User: A binder for this VRR-NUC domain-containing protein from Gammaproteobacteria faces a mostly helical surface where aromatic rings lie among charged side chains. How can an 84-residue minibinder cover the rings while accommodating the charges?

Target: MNASEHAEQVALFKWAEFAVGRWPVLDLLYAIPNGGLRPARERTDKCGRRVRFSVEAQKLRAEGVKSGVPDICLPVASGPFHGLYIELKTRTGRPSDAQRRWVAALSRQGYRAEICHGWAQARTVIEDYLGPAETVDPDHRPPVQPVAYPAPRPERLCSCEAERLPS

Starting binder: MSEEEKQRELSVVEALLDNGPPLKEFLKKQGFSEEELERLDKAFEKLKEAKEILEKGDYEEFQKVFEEALKEHREEIKKKLKNQ

Co-folded model of the target and the binder:
């Protein structure tokens, strides 16, 4: 996450702390750590090529951290959806292919998954997702229906390759 | 603080202030007394103060007053949810 995206996410969570008065379930809004990468090291592979790696990135992958997972989750069912995921970008930011694949996969699993440009757009999505405060049912459960899965795409849902290290 | 950062912080504070009246109406329906609603108003008055401080460019004082307003708001809401 770059510094401008960090600032947008901070702004969103500042808003959410006040919005808990209207939607107490917003206390469940949380950030999915996608990791700040550690300083890179270099090594030579079997073919003589110079490659970069991070010990911390390898540890996080071993712990199950995956590239492209949305930054933010609201694990509250609303309407037909099991929960809400948000990938937060700056106004000019573009989602990666991995991020787009994660959004699509989550949507197929019955979640609402959105890419939002800026904290204000994310706020609007959350408000729309929850609706008026007096209508939120904390015990709501969406219908369970079989999901027809399309044929797998040639790319994977997340990369098993090492992440490109941040500069 | 850059101008972009200042405008982002202003947009947050303005959104919170704009939500004050709808929040009060909702909490009134939830049984908050006028005295309890007045205590919430203190946090919104601090937000108005924080907005003015930010507009003057005193970013350290802005952060301090904003965090105080946030803390006071959360504590008041938490008390009411706990007493349900």
């Amino acid at each position: 996450m770059n510094a401008s995206e960090h600032a947008e996410q901070v702004a969103l969570f500042k808003w959410a702390e006040f919005a808990v008065g209207r939607w107490p379930v917003l206390d469940l809004l949380y950030a999915i750590p996608n990791g700040g990468l550690r300083p890179a090291r270099e090594r030579t592979d079997k073919c003589g090529r110079r490659v970069r790696f991070s010990v911390e990135a390898q540890k996080l992958r071993a712990e199950g951290v995956k590239s492209g997972v949305p930054d933010i989750c609201l694990p509250v069912a609303s309407g037909p959806f099991h929960g809400l995921y948000i990938e937060l970008k700056t106004r000019t930011g573009r989602p990666s292919d991995a991020q787009r694949r994660w959004v699509a996969a989550l949507s197929r699993q019955g979640y609402r998954a959105e890419i939002c440009h800026g904290w204000a757009q994310a706020r609007t999505v959350i408000e729309d997702y929850l609706g008026p405060a007096e209508t939120v049912d904390p015990d709501h459960r969406p219908p369970v229906q079989p999901v027809a899965y399309p044929a797998p795409r040639p790319e994977r849902l997340c990369s098993c390759e090492a992440e490109r290290l941040p500069s | 603080m850059s101008e972009e950062e200042k405008q982002r912080e202003l947009s947050v504070v303005e959104a919170l202030l704009d939500n004050g009246p709808p929040l009060k109406e909702f909490l009134k329906k939830q049984g908050f007394s006028e005295e309890e609603l007045e205590r919430l108003d203190k946090a919104f008055e601090k937000l108005k103060e924080a907005k003015e401080i930010l507009e003057k460019g005193d970013y350290e004082e802005f952060q301090k007053v904003f965090e105080e307003a946030l803390k006071e708001h959360r504590e008041e809401i938490k008390k009411k949810l706990k007493n349900q």

Expert: We can compare each variant with the template, meaning the best design so far. All structures and effects on binding here are computed, not measured.

User: Binder Leu16, in helix 1, rests against target Trp15 and Phe18. Does the L16I variant outperform the start?

Expert: It does, by a large predicted margin, and becomes the template. Ile16 touches the same rings, and binder Phe66 now reaches target Phe18 too. Branching nearer the backbone may improve the fit around that ring.

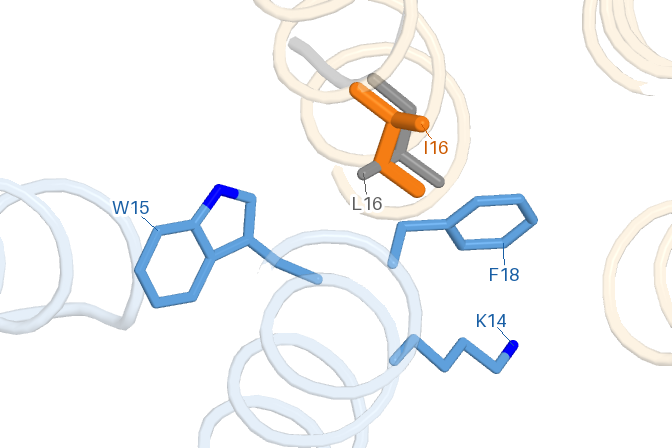
L16I beside target Lys14, Trp15 and Phe18, with the old side chain gray, the new one orange and target residues blue. Here and below, any dashes link polar atoms that lie close in one sampled model; only those that persist from model to model count as bonds in the text.

User: Binder Ser11 hydrogen-bonds to target Trp119, Pro22 grazes target Arg22, and Phe66 lies against target Lys14 and Phe18. What is expected from S11M, P22D and F66D?

Expert: Probably much weaker binding, with no reliable bound arrangement. Replacing helix 3's ring with a carboxylate could be costly, but any of the three mutations may contribute.

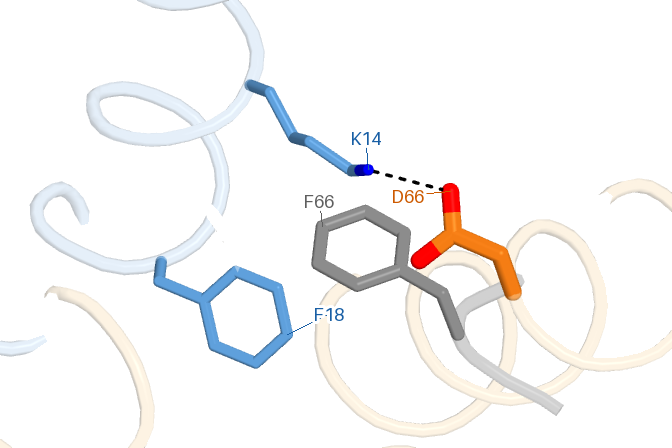
F66D with target Lys14 and Phe18.

User: Binder Arg74, in helix 3, forms a salt bridge with target Glu17. Is R74K a gain, loss or wash?

Expert: A predicted wash, so the template keeps arginine. Lysine makes the same bridge, suggesting that either positive side chain serves.

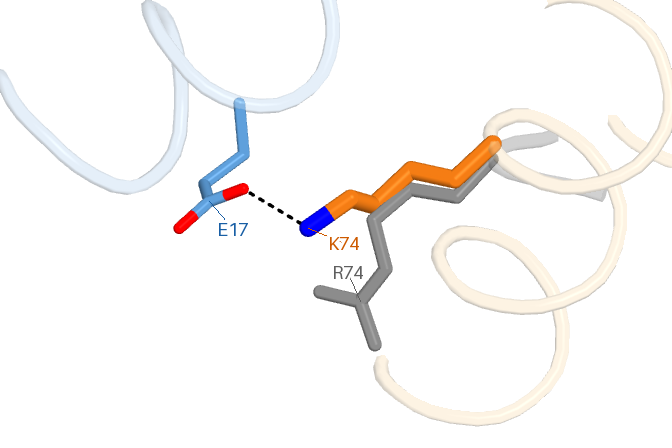
R74K with target Glu17.

User: I only have budget for improvements. Binder Arg8, in helix 1, touches target Ala7 and Ala11 and pairs with target Glu8. Does R8E with R74K qualify?

Expert: It doesn't; predicted binding drops sharply. Lys74 keeps its bridge, but the new glutamate sits near target Glu8. Since R74K alone is neutral, R8E is the likely cause, trading attraction for repulsion.

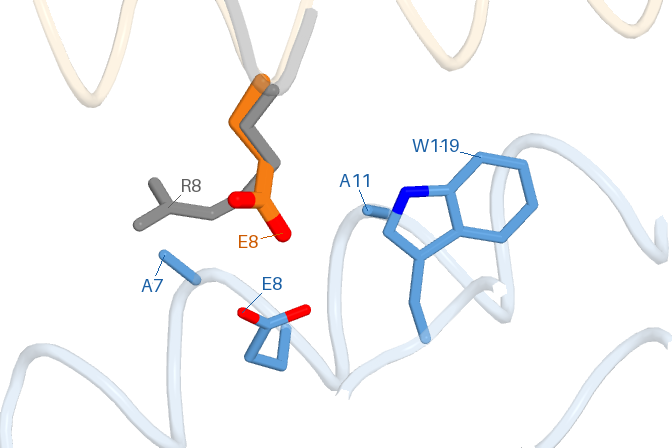
R8E with target Ala7, Glu8, Ala11 and Trp119.

User: R8Y replaces that same arginine, and Q63M changes a helix 3 residue that just brushes target Lys14. Does the pair impair binding?

Expert: Yes, severely in the prediction, which yields no trustworthy complex. Tyrosine may fit poorly where arginine lay, but there are no contacts to confirm this or to separate the mutations.

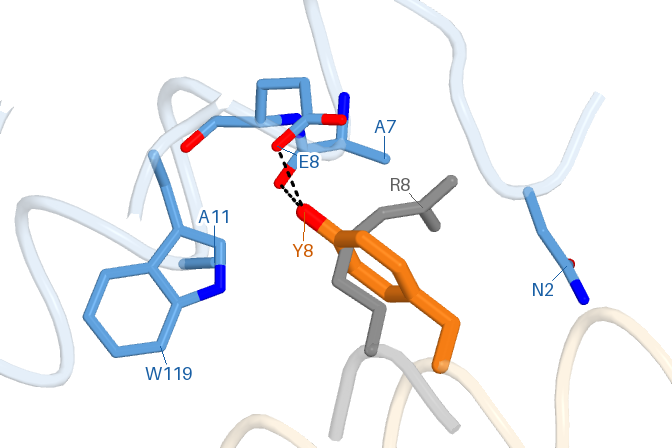
R8Y with target Ala7, Glu8, Ala11 and Trp119.

User: Binder Arg8, Ser11 and Asn19 make polar contacts with target Glu8, Trp119 and Arg22, respectively. Does combining R8E, S11V and N19F beat the template?

Expert: No, it is predicted to underperform badly. Phe19 meets target Ala19, Arg22 and Trp23, and binder Ile16 reaches target Lys14, but binder positions 8 and 11 disengage. The added packing apparently cannot repay the lost salt bridge and hydrogen bonds.

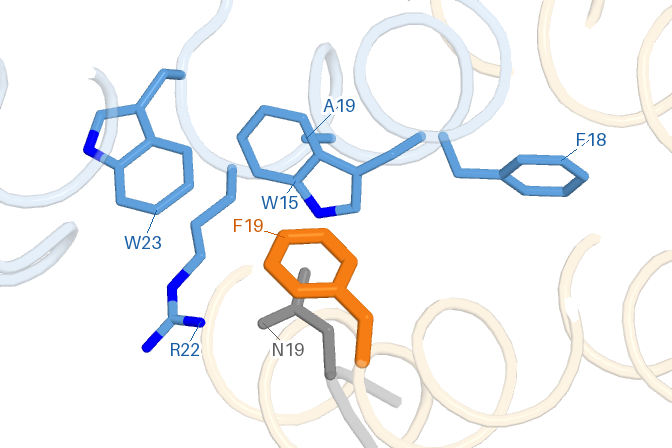
N19F with target Ala19, Arg22 and Trp23.

User: What should I expect from F66P, which removes the binder ring lying against target Lys14 and Phe18?

Expert: Greatly diminished predicted binding. Proline makes no lasting contact, binder Leu70 leaves target Glu17, and binder His73 loses its hydrogen bond to the backbone of target Phe18. Despite some new packing elsewhere, proline probably leaves a gap and distorts helix 3.

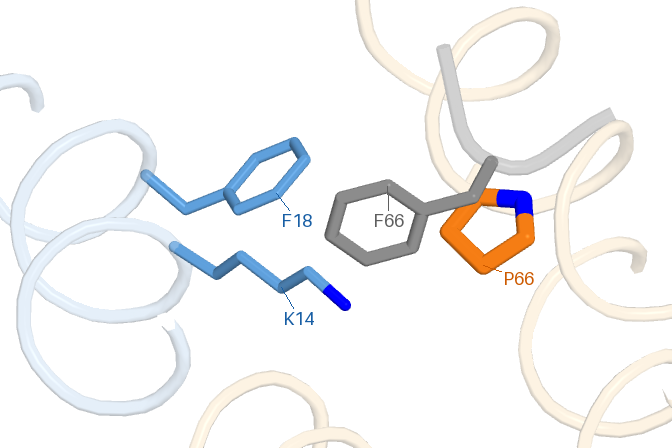
F66P with target Lys14 and Phe18.

User: Binder Glu9 pairs with target Lys14, while binder Leu70 contacts target Glu17 and Phe18. Quick check on E9Y with L70V: gain, loss or wash?

Expert: A large computed loss. Tyr9 gives up the salt bridge to lie along target Val10, Ala11 and Lys14, while Val70 keeps leucine's partners. Binder Arg74 even gains a bridge to target Asp27, so the contacts don't readily explain it. Valine's shorter reach and weaker helix preference may matter.

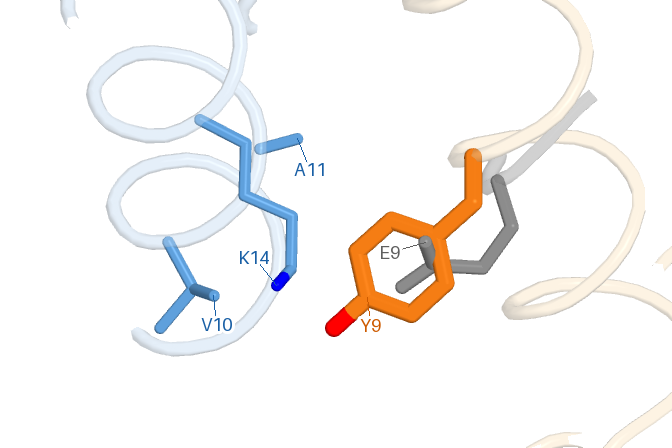
E9Y with target Val10, Ala11 and Lys14.

User: In helix 1, binder Val12 sits against target Ala11 and Trp119, and Phe26 against target Ala133. Is V12A with F26Y worth my budget?

Expert: No, modelled binding falls steeply. Ala12 keeps both partners and Tyr26 adds target Glu134, but binder Arg8 loses target Ala11. Alanine may underfill the space beside target Trp119, though the tyrosine could also be responsible.

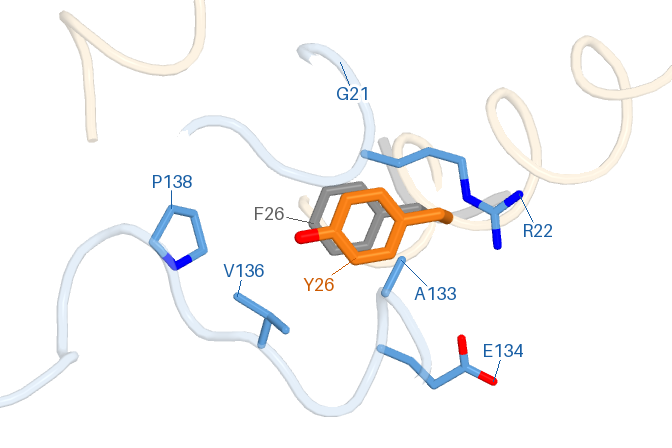
F26Y with target Gly21, Arg22, Ala133 and Glu134.

User: Binder Glu9 and Arg74 bridge to target Lys14 and Glu17, while binder Lys78 has no stable partner. Is binding impaired by E9W, R74K and K78I?

Expert: Not at all; predicted binding is enhanced, and all three enter the template. Trp9 covers target Val10 and Lys14, Lys74 keeps its bridge, and Ile78 reaches target Val20. Binder Glu67 takes over pairing with target Lys14. Added nonpolar contact with both charges still paired plausibly explains the gain, though no single mutation can be credited.

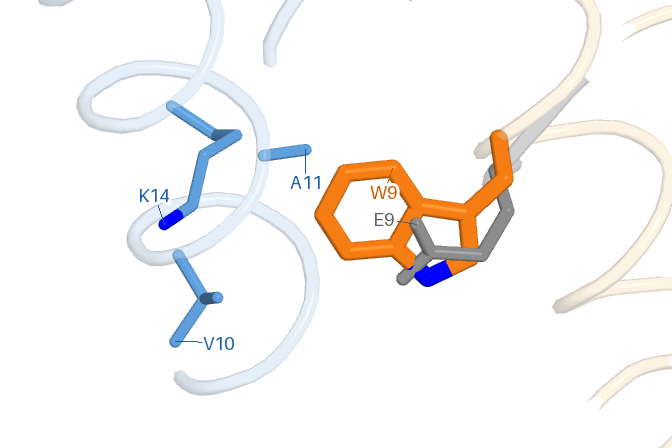
E9W with target Val10, Ala11 and Lys14.

User: Binder Arg8 still pairs with target Glu8, and Leu81, late in helix 3, touches target Gly21. Does R8K with L81I outperform this template?

Expert: No, it is computed to be far weaker. Lys8 touches target Ala7 and Trp119 without forming the bridge, and Ile81 loses steady contact. Either could be costly, since similar chemistry does not ensure similar reach or shape.

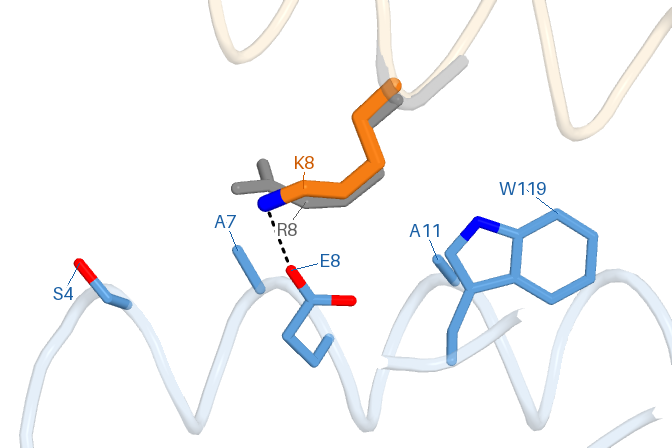
R8K with target Ala7, Glu8 and Trp119.

User: R8L also replaces that bridging arginine, while L23M alters a helix 1 residue against target Gly21 and Arg22. What is their expected outcome together?

Expert: Binding is predicted to improve, and both are carried forward. Leu8 contacts target Ala7, Ala11 and Trp119, perhaps compensating for the lost bridge. Met23 keeps leucine's partners, while binder Phe26 gains target Gly21 and Pro24, and binder Trp9 gains target Ala11. Flexible methionine may let nearby side chains settle closer.

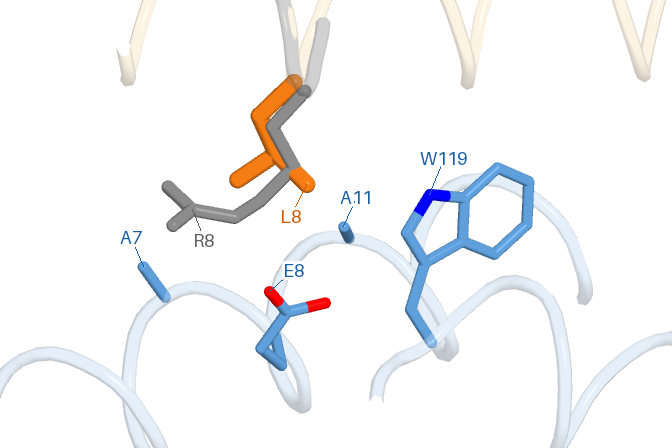
R8L with target Ala7, Glu8, Ala11 and Trp119.

User: Binder Lys29 skims target Glu134, and Phe66 still meets target Lys14 and Phe18. K29Y with F66Y: gain, loss or wash?

Expert: A wash in the prediction, so neither is kept. Tyr29 rests on target Glu134, but Tyr66 holds only target Phe18, and binder Leu8 and Trp9 shed some contacts. The gains and losses may cancel.

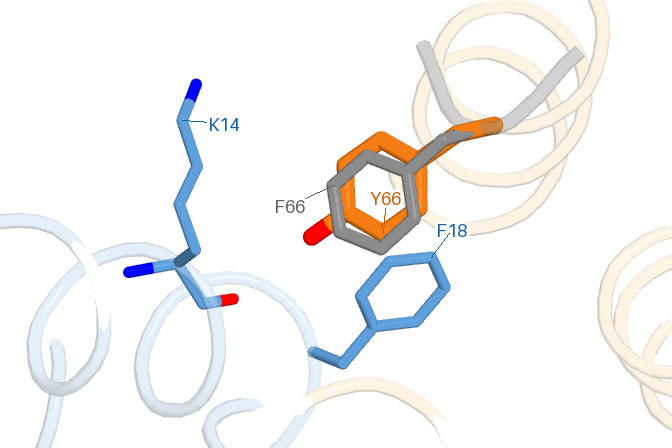
F66Y with target Lys14 and Phe18.

User: Binder Leu8 lies against target Ala7, Ala11 and Trp119, while Val65 in helix 3 makes no consistent target contact. Does L8R with V65K qualify as an improvement?

Expert: It doesn't; expected binding is flat, and the template stays. Arg8 regains its bridge to target Glu8, and Lys65 finds no partner. Arginine and leucine thus seem comparable here, hinting that L23M contributed to the earlier gain, although it is never tested alone.

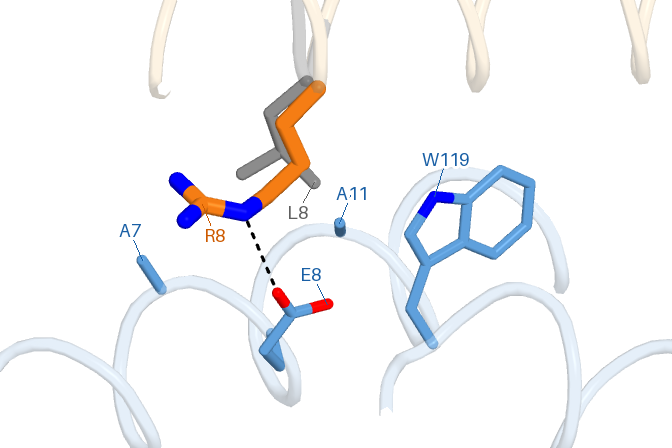
L8R with target Ala7, Glu8, Ala11 and Trp119.

User: Binder Leu27, in helix 1, hardly reaches target Gly21. Is binding impaired by L27F?

Expert: Yes, predicted binding weakens. Phe27 now contacts target Gly21, but binder Phe26 and Leu81 lose it. Binder Ile78 also leaves target Val20 as binder Ile77 moves in. The larger ring probably displaces neighbours that already fit.

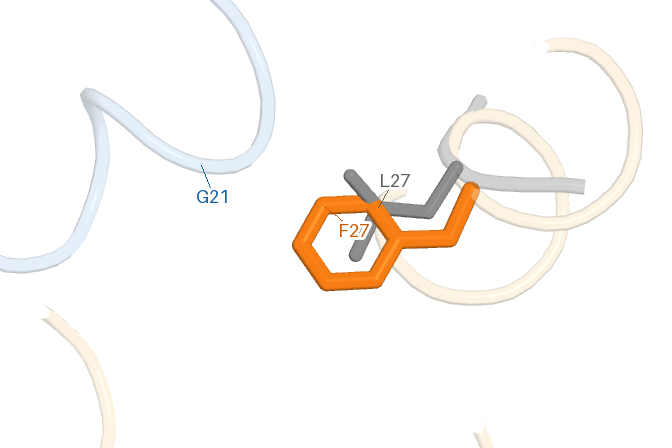
L27F with target Gly21.

User: Which design comes out best overall?

Expert: The one carrying R8L, E9W, L16I, L23M, R74K and K78I. It is predicted to bind far better than the start, with a confidently modelled interface.

Its sequence: MSEEEKQLWLSVVEAILDNGPPMKEFLKKQGFSEEELERLDKAFEKLKEAKEILEKGDYEEFQKVFEEALKEHKEEIIKKLKNQ

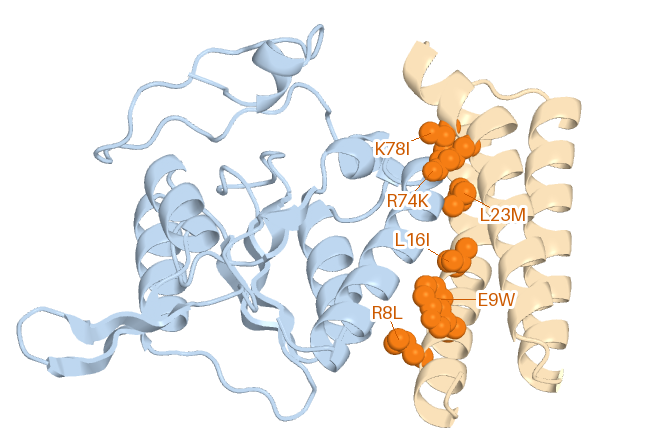
The final complex, with the target pale blue, the binder pale orange and side chains that differ from the start as orange spheres.

User: What does this target want from a binder?

Expert: The predictions favor close nonpolar packing around target Trp15 and Phe18, supplied by binder Ile16 with Leu47, Leu70 and an aromatic ring at 66. Binder Val12 and Ala15 cover target Trp119. The favored combinations extend this surface with Trp9 over target Val10 and Lys14, Met23 and Phe26 around target Gly21, and Ile78 on target Val20.

Polar contacts frame that packing. Binder Ser11, Asn19 and His73 hydrogen-bond to target Trp119, Arg22 and the Phe18 backbone, respectively. Binder Glu67 pairs with target Lys14, and either lysine or arginine at 74 pairs with target Glu17. Binder position 8 accepts leucine for packing or arginine for a salt bridge.

The predictions argue against an acid near target Glu8, proline at binder position 66 and phenylalanine at 27. Less certainly, because those mutations come in groups, they also disfavor shrinking binder Val12 or Leu70, or giving up the hydrogen bonds at 11 and 19.